Q: The target is a nucleic acid-binding protein from Archaea. Structures and binding effects alike are computed predictions here, not measurements.
Target sequence: MVVLDTSIVIDRVKRKDEIKENITGITFVEYPAIIRYKKFHGNVLFPTFEDFLLAHKIQERLLKIGKPKAFADLLIASICISNNEELITKDKDFLDIARVSNLRVKVIDV
Starting binder, the first template: QSLIFSREQALALVEAMLREGRIDVDYGERIRAAESPEERARLKAERSLEFAERAKEYLKEEANQ
The first round tries F5R. Is this substitution predicted to make the binder a weaker binder of the target?

A: Yes, far weaker by prediction, so the template stays as it is. Phe5 sits in the binder's opening loop, where its backbone hydrogen-bonds with the backbone of the target's Val44 and its ring rests on the target's Phe46. With Arg5 the model finds no dependable placement for the binder. A likely reason is that a charged chain is a poor partner for Phe46's greasy ring.

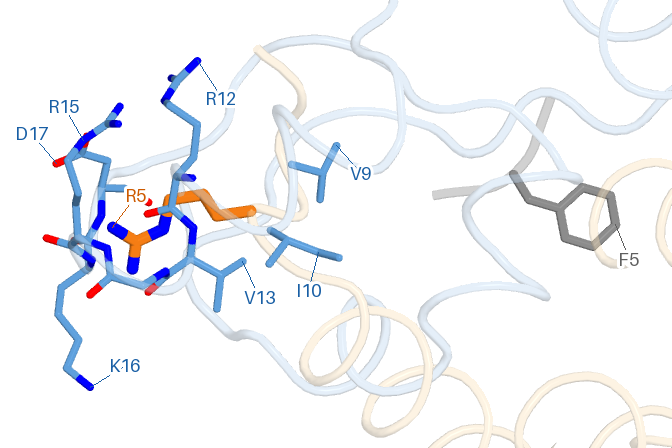
Close-up of F5R on the earlier pose, with the old side chain gray, the new one orange and target residues from Val9 to Asp17 blue. In every panel, a dashed line is a polar contact in that particular model; some don't hold up in repeat predictions, and the text doesn't count them.

Q: Next is A55E, on the same template. What is it predicted to do to the strength of the complex?

A: It weakens it greatly in the prediction, and Ala55 is kept. This residue lies in helix 3 and only grazes the target's Phe46. Glu55 leaves the model without a trustworthy pose. Glutamate is larger and charged, which may suit an aromatic neighbor badly, but so slight a contact doesn't explain so large a drop.

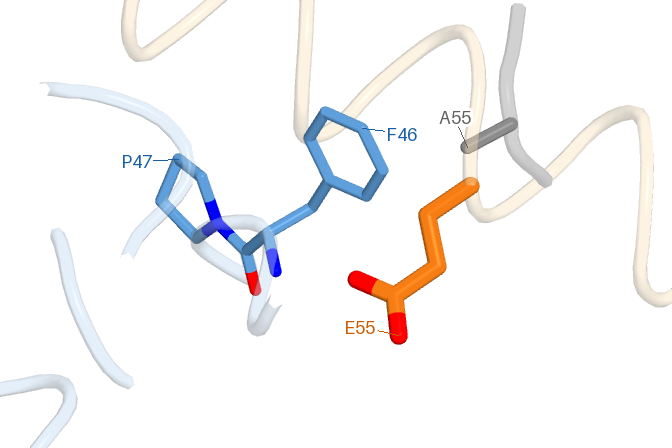
Close-up of A55E on the earlier pose, with the target's Phe46 and Pro47.

Q: And G28A? Is the binder expected to be stickier to the target with it?

A: No, much less sticky, so Gly28 remains. It sits in helix 2, close to the target's Val29 and Pro32 without much contact. Ala28 touches nothing steadily, and its neighbors lose ground: Tyr27 leaves Pro32, Ile31 leaves Val29 and Lys44 leaves Ile26. New contacts, including a hydrogen bond from Ser48's side chain to the backbone of Gly25, don't make up for this. Perhaps even one added methyl group crowds this spot.

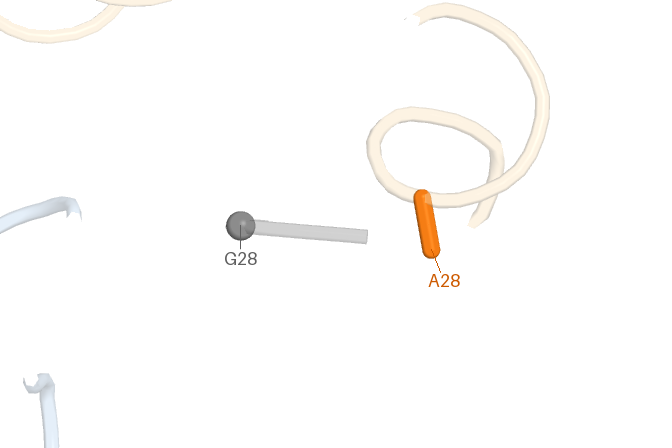
Close-up of G28A, with the old binder laid onto the new pose and no target residue near enough to be drawn.

Q: The next round combines Y27D, S48D and L49I. Do they make this a weaker binder, by prediction?

A: Yes, far weaker, and none is carried forward. In the template, Tyr27 in helix 2 lies against the target's Pro32. In helix 3, Ser48 touches Ile26 and Pro47, while Leu49 touches Pro47 and Leu75. The changed binder has no reliable pose. Two new negative charges beside nonpolar residues are a plausible cause, though the round can't separate the three substitutions.

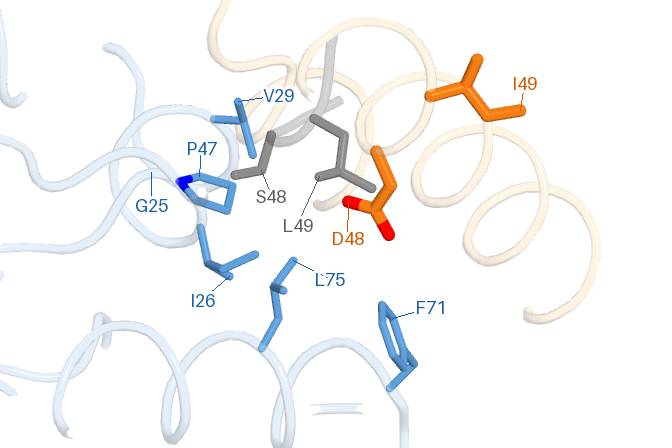
Close-up of S48D and L49I on the earlier pose, with target residues Gly25, Ile26, Val29, Pro47, Phe71 and Leu75.

Q: What does L13M do to the predicted strength of the complex?

A: It weakens it severely, and Leu13 stays. From helix 1, Leu13 packs against the target's Phe46. Methionine is also hydrophobic, yet the model can no longer place the binder with any certainty. Its longer, more flexible chain may fit less well, but the contacts themselves don't show why the loss is so large.

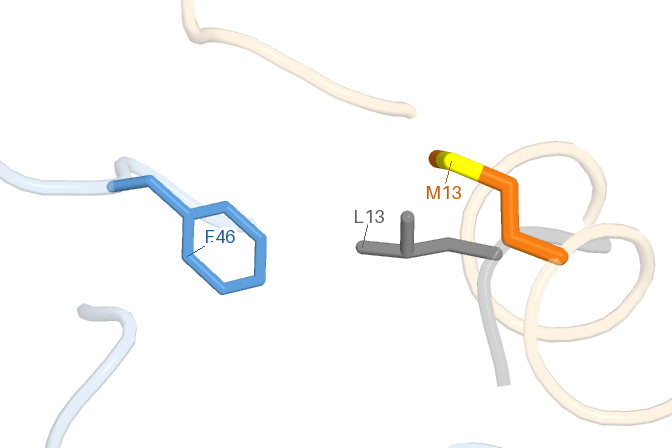
Close-up of L13M beside the target's Phe46.

Q: Now S2P, F5H and R32Q together. Is the result predicted to be stickier?

A: No, far less sticky, and the template is unchanged. Ser2, in the opening loop, is only just within reach of the target's Thr48 and Asn83, and Arg32 in helix 2 only skims Pro32. Phe5 has the most to lose: its ring contact with Phe46 and its backbone bond with Val44. No pose holds up after the changes. Histidine is more polar than phenylalanine, which may hurt against Phe46, but the blame can't be assigned to one substitution.

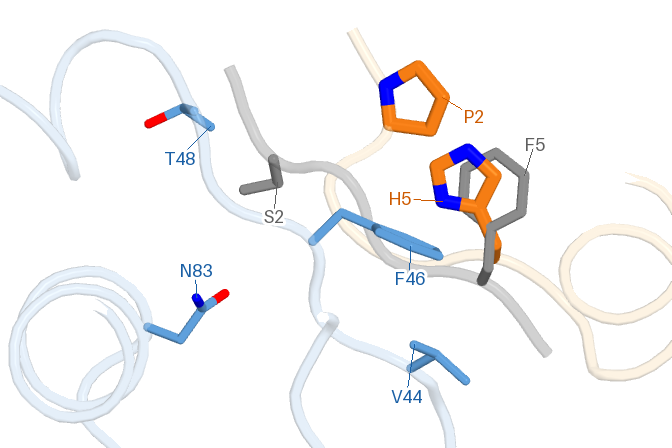
Close-up of F5H and S2P, with the target's Val44, Phe46, Thr48 and Asn83.

Q: Does I31L on its own give a weaker binder in the prediction?

A: Yes, much weaker, so Ile31 stays. In helix 2 it packs on the target's Val29. Leu31 makes no lasting contact, Tyr27 loses Pro32, and Lys44 loses Ile26 and Ala72. The two side chains are equally greasy and similar in size, so the difference probably lies in shape: isoleucine branches closer to the backbone.

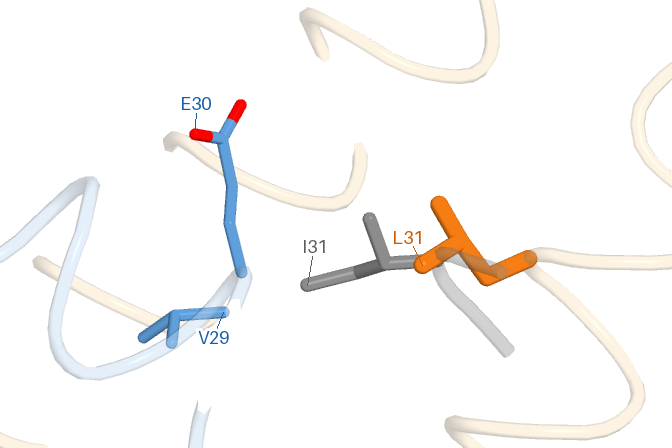
Close-up of I31L, with the target's Val29 and Glu30.

Q: What is R7E predicted to do to the strength of the complex?

A: It weakens it drastically, and Arg7 is retained. From helix 1, Arg7's side chain hydrogen-bonds to the backbone of the target's Ile35 and lies along Ile35, Lys38 and Phe40. With Glu7 no pose can be relied on. Glutamate is shorter and may not reach the same partners; charge alone doesn't account for the loss, since Lys38 might have welcomed it.

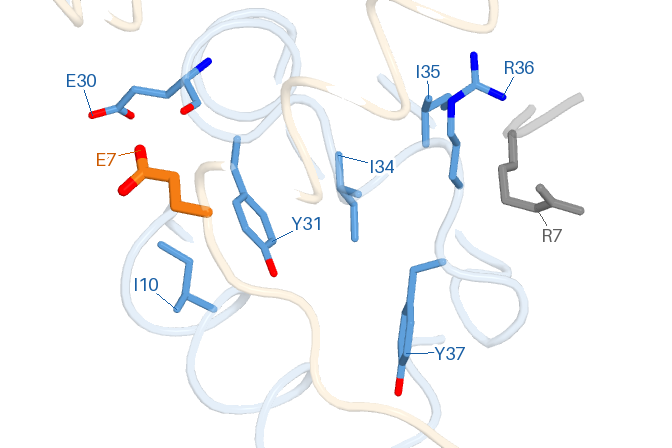
Close-up of R7E on the earlier pose, with target residues including Glu30, Ile35, Arg36 and Tyr37.

Q: L3Q, I4W and L49F come next, as a set. Do they make the binder stickier, by prediction?

A: No, far less sticky, and all three are dropped. Leu3 shares a backbone hydrogen bond with the target's Phe46 and packs on Phe46 and Thr48. Ile4, beside it in the loop, covers Asn43 and Leu45; Leu49 in helix 3 meets Pro47 and Leu75. The new trio yields no settled pose. Polar Gln3 and bulky Trp4 could each disturb the loop, but nothing here tells them apart from L49F.

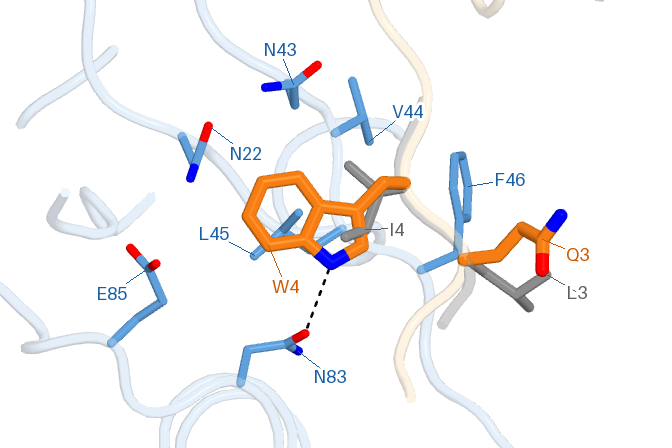
Close-up of I4W and L3Q, with target residues including Asn43, Val44, Leu45 and Phe46.

Q: The next set is R7T, S48V and A52L. Is this a weaker binder in the prediction?

A: Yes, far weaker; the template still stands. Arg7 holds the backbone of the target's Ile35, Ser48 touches Ile26 and Pro47, and Ala52 in helix 3 touches Pro47. After the changes the model commits to no pose. Thr7 is much shorter than arginine and probably can't span the same contacts, though the other two substitutions may share the blame.

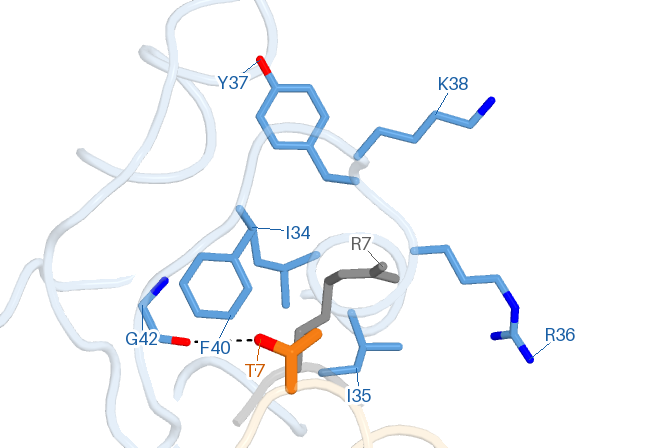
Close-up of R7T, with target residues including Ile35, Lys38 and Phe40.

Q: What does A41S do to the predicted strength of the complex?

A: It strengthens it, and Ser41 joins the template. Ala41, in helix 3, just brushes the target's Ala70 and Ala72. Ser41's side chain hydrogen-bonds to the backbone of Phe71 and Ala72, a likely source of the gain. Elsewhere, Leu11 now packs on Arg36 and Ser48's side chain bonds to Gly25's backbone, while Ala45 loses Ala72 and Leu49 loses Leu75.

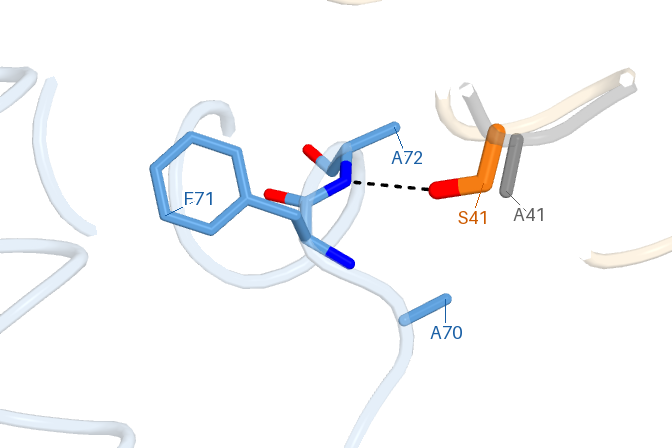
Close-up of A41S, with the target's Ala70, Phe71 and Ala72.

Q: On this new template, V14F, S48A and A52G are made together. Are they expected to make the binder stickier?

A: No, less sticky, so all three are left behind. In helix 1, Phe14 covers Phe28, Pro32 and Ile35 of the target, where Val14 touched only Phe28. But Ala48 gives up the bond to Gly25, Gly52 hardly meets Pro47, Ala10 loses Phe28 and Tyr27 loses Pro32. Ser2 and Glu15 pick up polar contacts with Asn83 and Arg36. The larger ring may displace its neighbors, but the round doesn't isolate it.

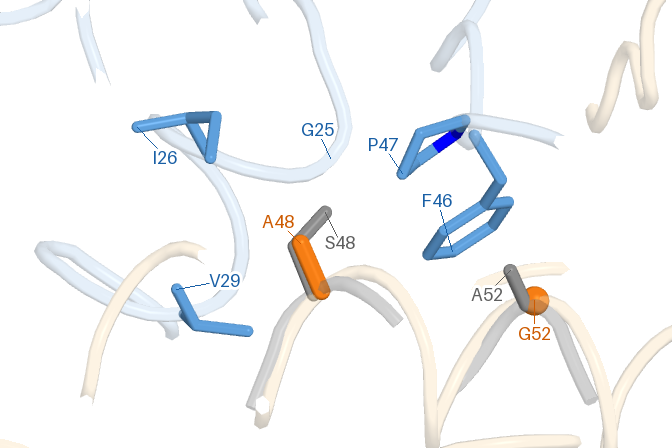
Close-up of S48A and A52G, with the target's Gly25, Ile26, Val29, Phe46 and Pro47.

Q: Then I4V, L13K and A52D. Do they give a weaker binder, by prediction?

A: Yes, far weaker, and the template holds. Ile4 packs on the target's Asn43 and Leu45, Leu13 on Phe46 and Ala52 on Pro47. No dependable pose survives. Charges at 13 and 52, facing nonpolar target residues, are the likelier trouble, but Val4 can't be cleared.

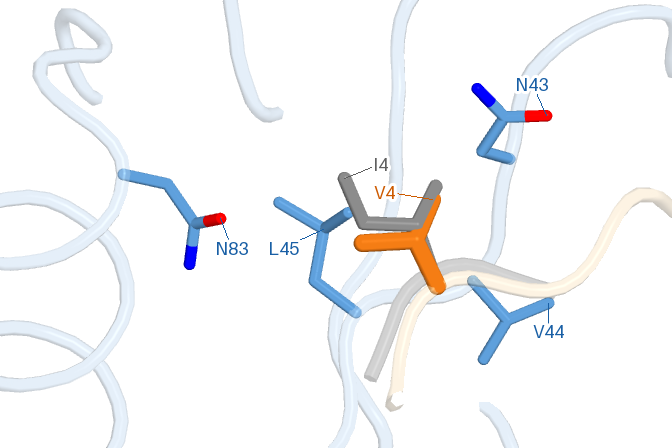
Close-up of I4V, with the target's Asn43, Val44, Leu45 and Asn83.

Q: What do I4L, G28S and R47E together do to the predicted strength of the complex?

A: They weaken it greatly, and none is kept. Leu4 still packs on the target's Asn43 and Leu45, and Glu47 in helix 3 still packs on Val29, as Arg47 did. Ser28 has no firm contact, while Ala10 loses Phe28 and Tyr27 loses Pro32. Any side chain at 28 may be too much, as the G28A round suggests, but the three aren't separated here.

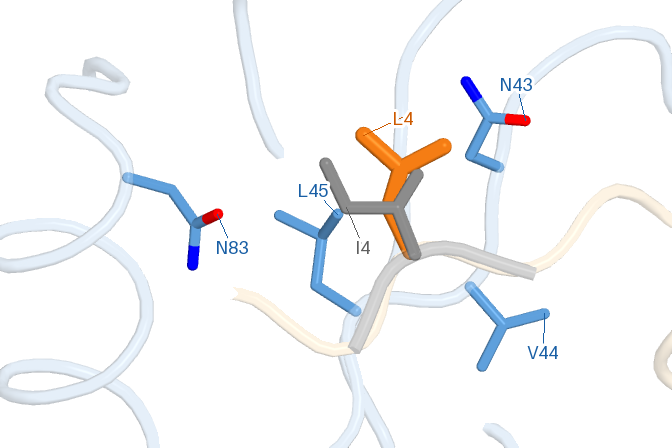
Close-up of I4L, with the target's Asn43, Val44, Leu45 and Asn83.

Q: Is the binder predicted to be stickier with I4V, R32D and L49M?

A: No, much less sticky, and the template is untouched. Ile4 keeps its place on Asn43 and Leu45, Arg32 skims the target's Glu30 and Pro32, and Leu49 packs on Pro47 and Phe52. The altered binder gets no trustworthy pose. Asp32 would put a negative charge near Glu30, which may repel it, though the other two changes could matter as much.

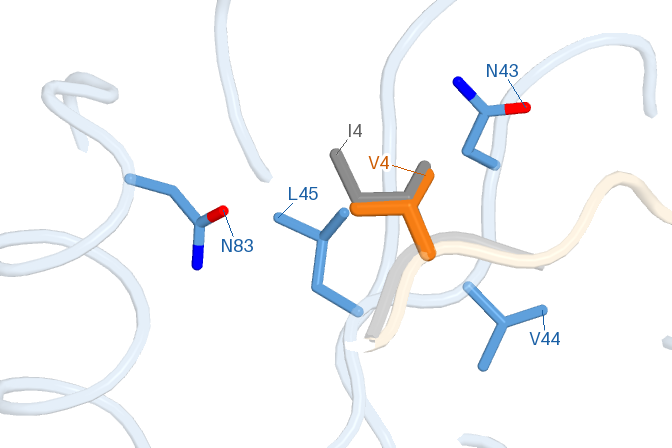
Close-up of I4V in this combination, with the target's Asn43, Val44, Leu45 and Asn83.

Q: R47E is now tried alone. Does it make a weaker binder in the prediction?

A: Yes, weaker, so Arg47 stays. Glu47 keeps the contact with the target's Val29, but Leu3 loses Thr48 and Leu13 loses Phe46. Gains at Ser2, Glu15 and Leu49 don't compensate. Reversing the charge next door to the target's Glu30 may be unfavorable. The drop is smaller than when R47E came with I4L and G28S.

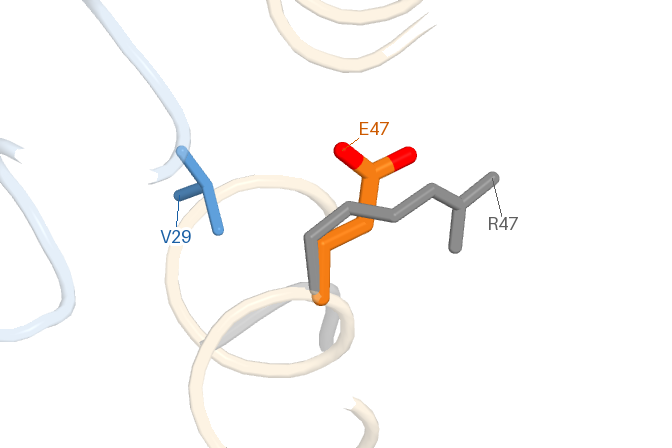
Close-up of R47E beside the target's Val29.

Q: What do S6T, A45T and L49F do to the predicted strength of the complex?

A: They strengthen it, and all three enter the template. Phe49 packs on the target's Pro47, Thr48, Phe52 and Leu75, where Leu49 met only Pro47 and Phe52. Thr45 settles on Phe71, and Thr6 in the loop only grazes Gly42 and Asn43. Ser48 loses its contacts with Gly25 and Ile26. The broader aromatic surface at 49 is a likely contributor, but the credit belongs to the set.

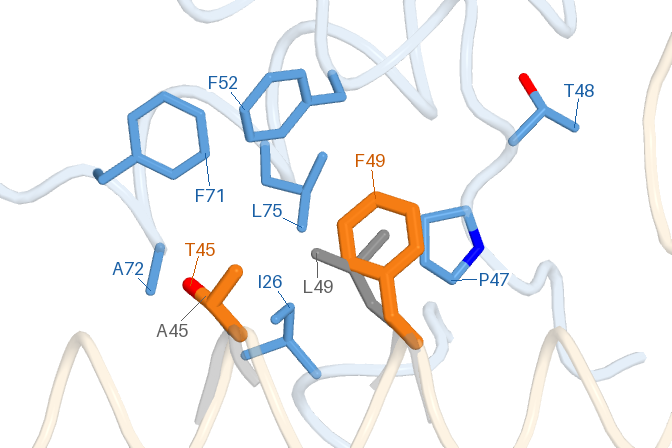
Close-up of L49F and A45T, with target residues including Pro47, Thr48, Phe52, Phe71 and Leu75.

Q: Which design is the best overall, then?

A: This last template, which carries A41S, S6T, A45T and L49F. It is predicted to bind far more strongly than the starting binder.
Final sequence: QSLIFTREQALALVEAMLREGRIDVDYGERIRAAESPEERSRLKTERSFEFAERAKEYLKEEANQ

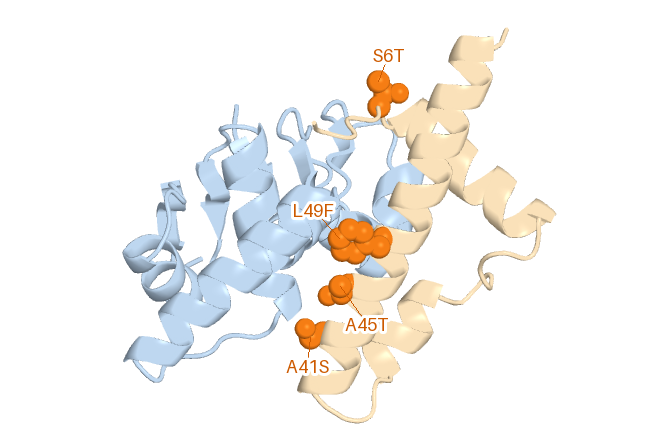
The whole final complex, with the target pale blue, the binder pale orange and the side chains that differ from the start shown as orange spheres.

Q: What does this target want from a binder?

A: The predictions favor a greasy opening loop: Leu3, Ile4 and Phe5 lying along the target's Asn43 to Thr48, with backbone hydrogen bonds to Val44 and Phe46. Phe5 should stay aromatic; arginine alone fails there. Position 13 favors leucine over even methionine. Arg7 favors a long side chain that reaches Ile35's backbone, and both shorter replacements fare badly, one of them in a mixed set.

In helix 2, the predictions favor glycine at 28 and isoleucine at 31, where small changes cost a great deal. In helix 3, a small hydroxyl side chain at 41 suits the exposed backbone of Phe71 and Ala72. Lys44 forms a salt bridge with the target's Glu30, and Arg47 is favored over glutamate. A broad aromatic at 49 suits the nonpolar patch around Pro47, Phe52 and Leu75, but with doubt: L49F appears in one weakened set and one strengthened set, never alone.

What to avoid is mainly charge placed against the nonpolar surface, and added bulk at tight spots such as 28. Substitutions at 4, 48 and 52 were only ever tested in company, so their separate effects remain open.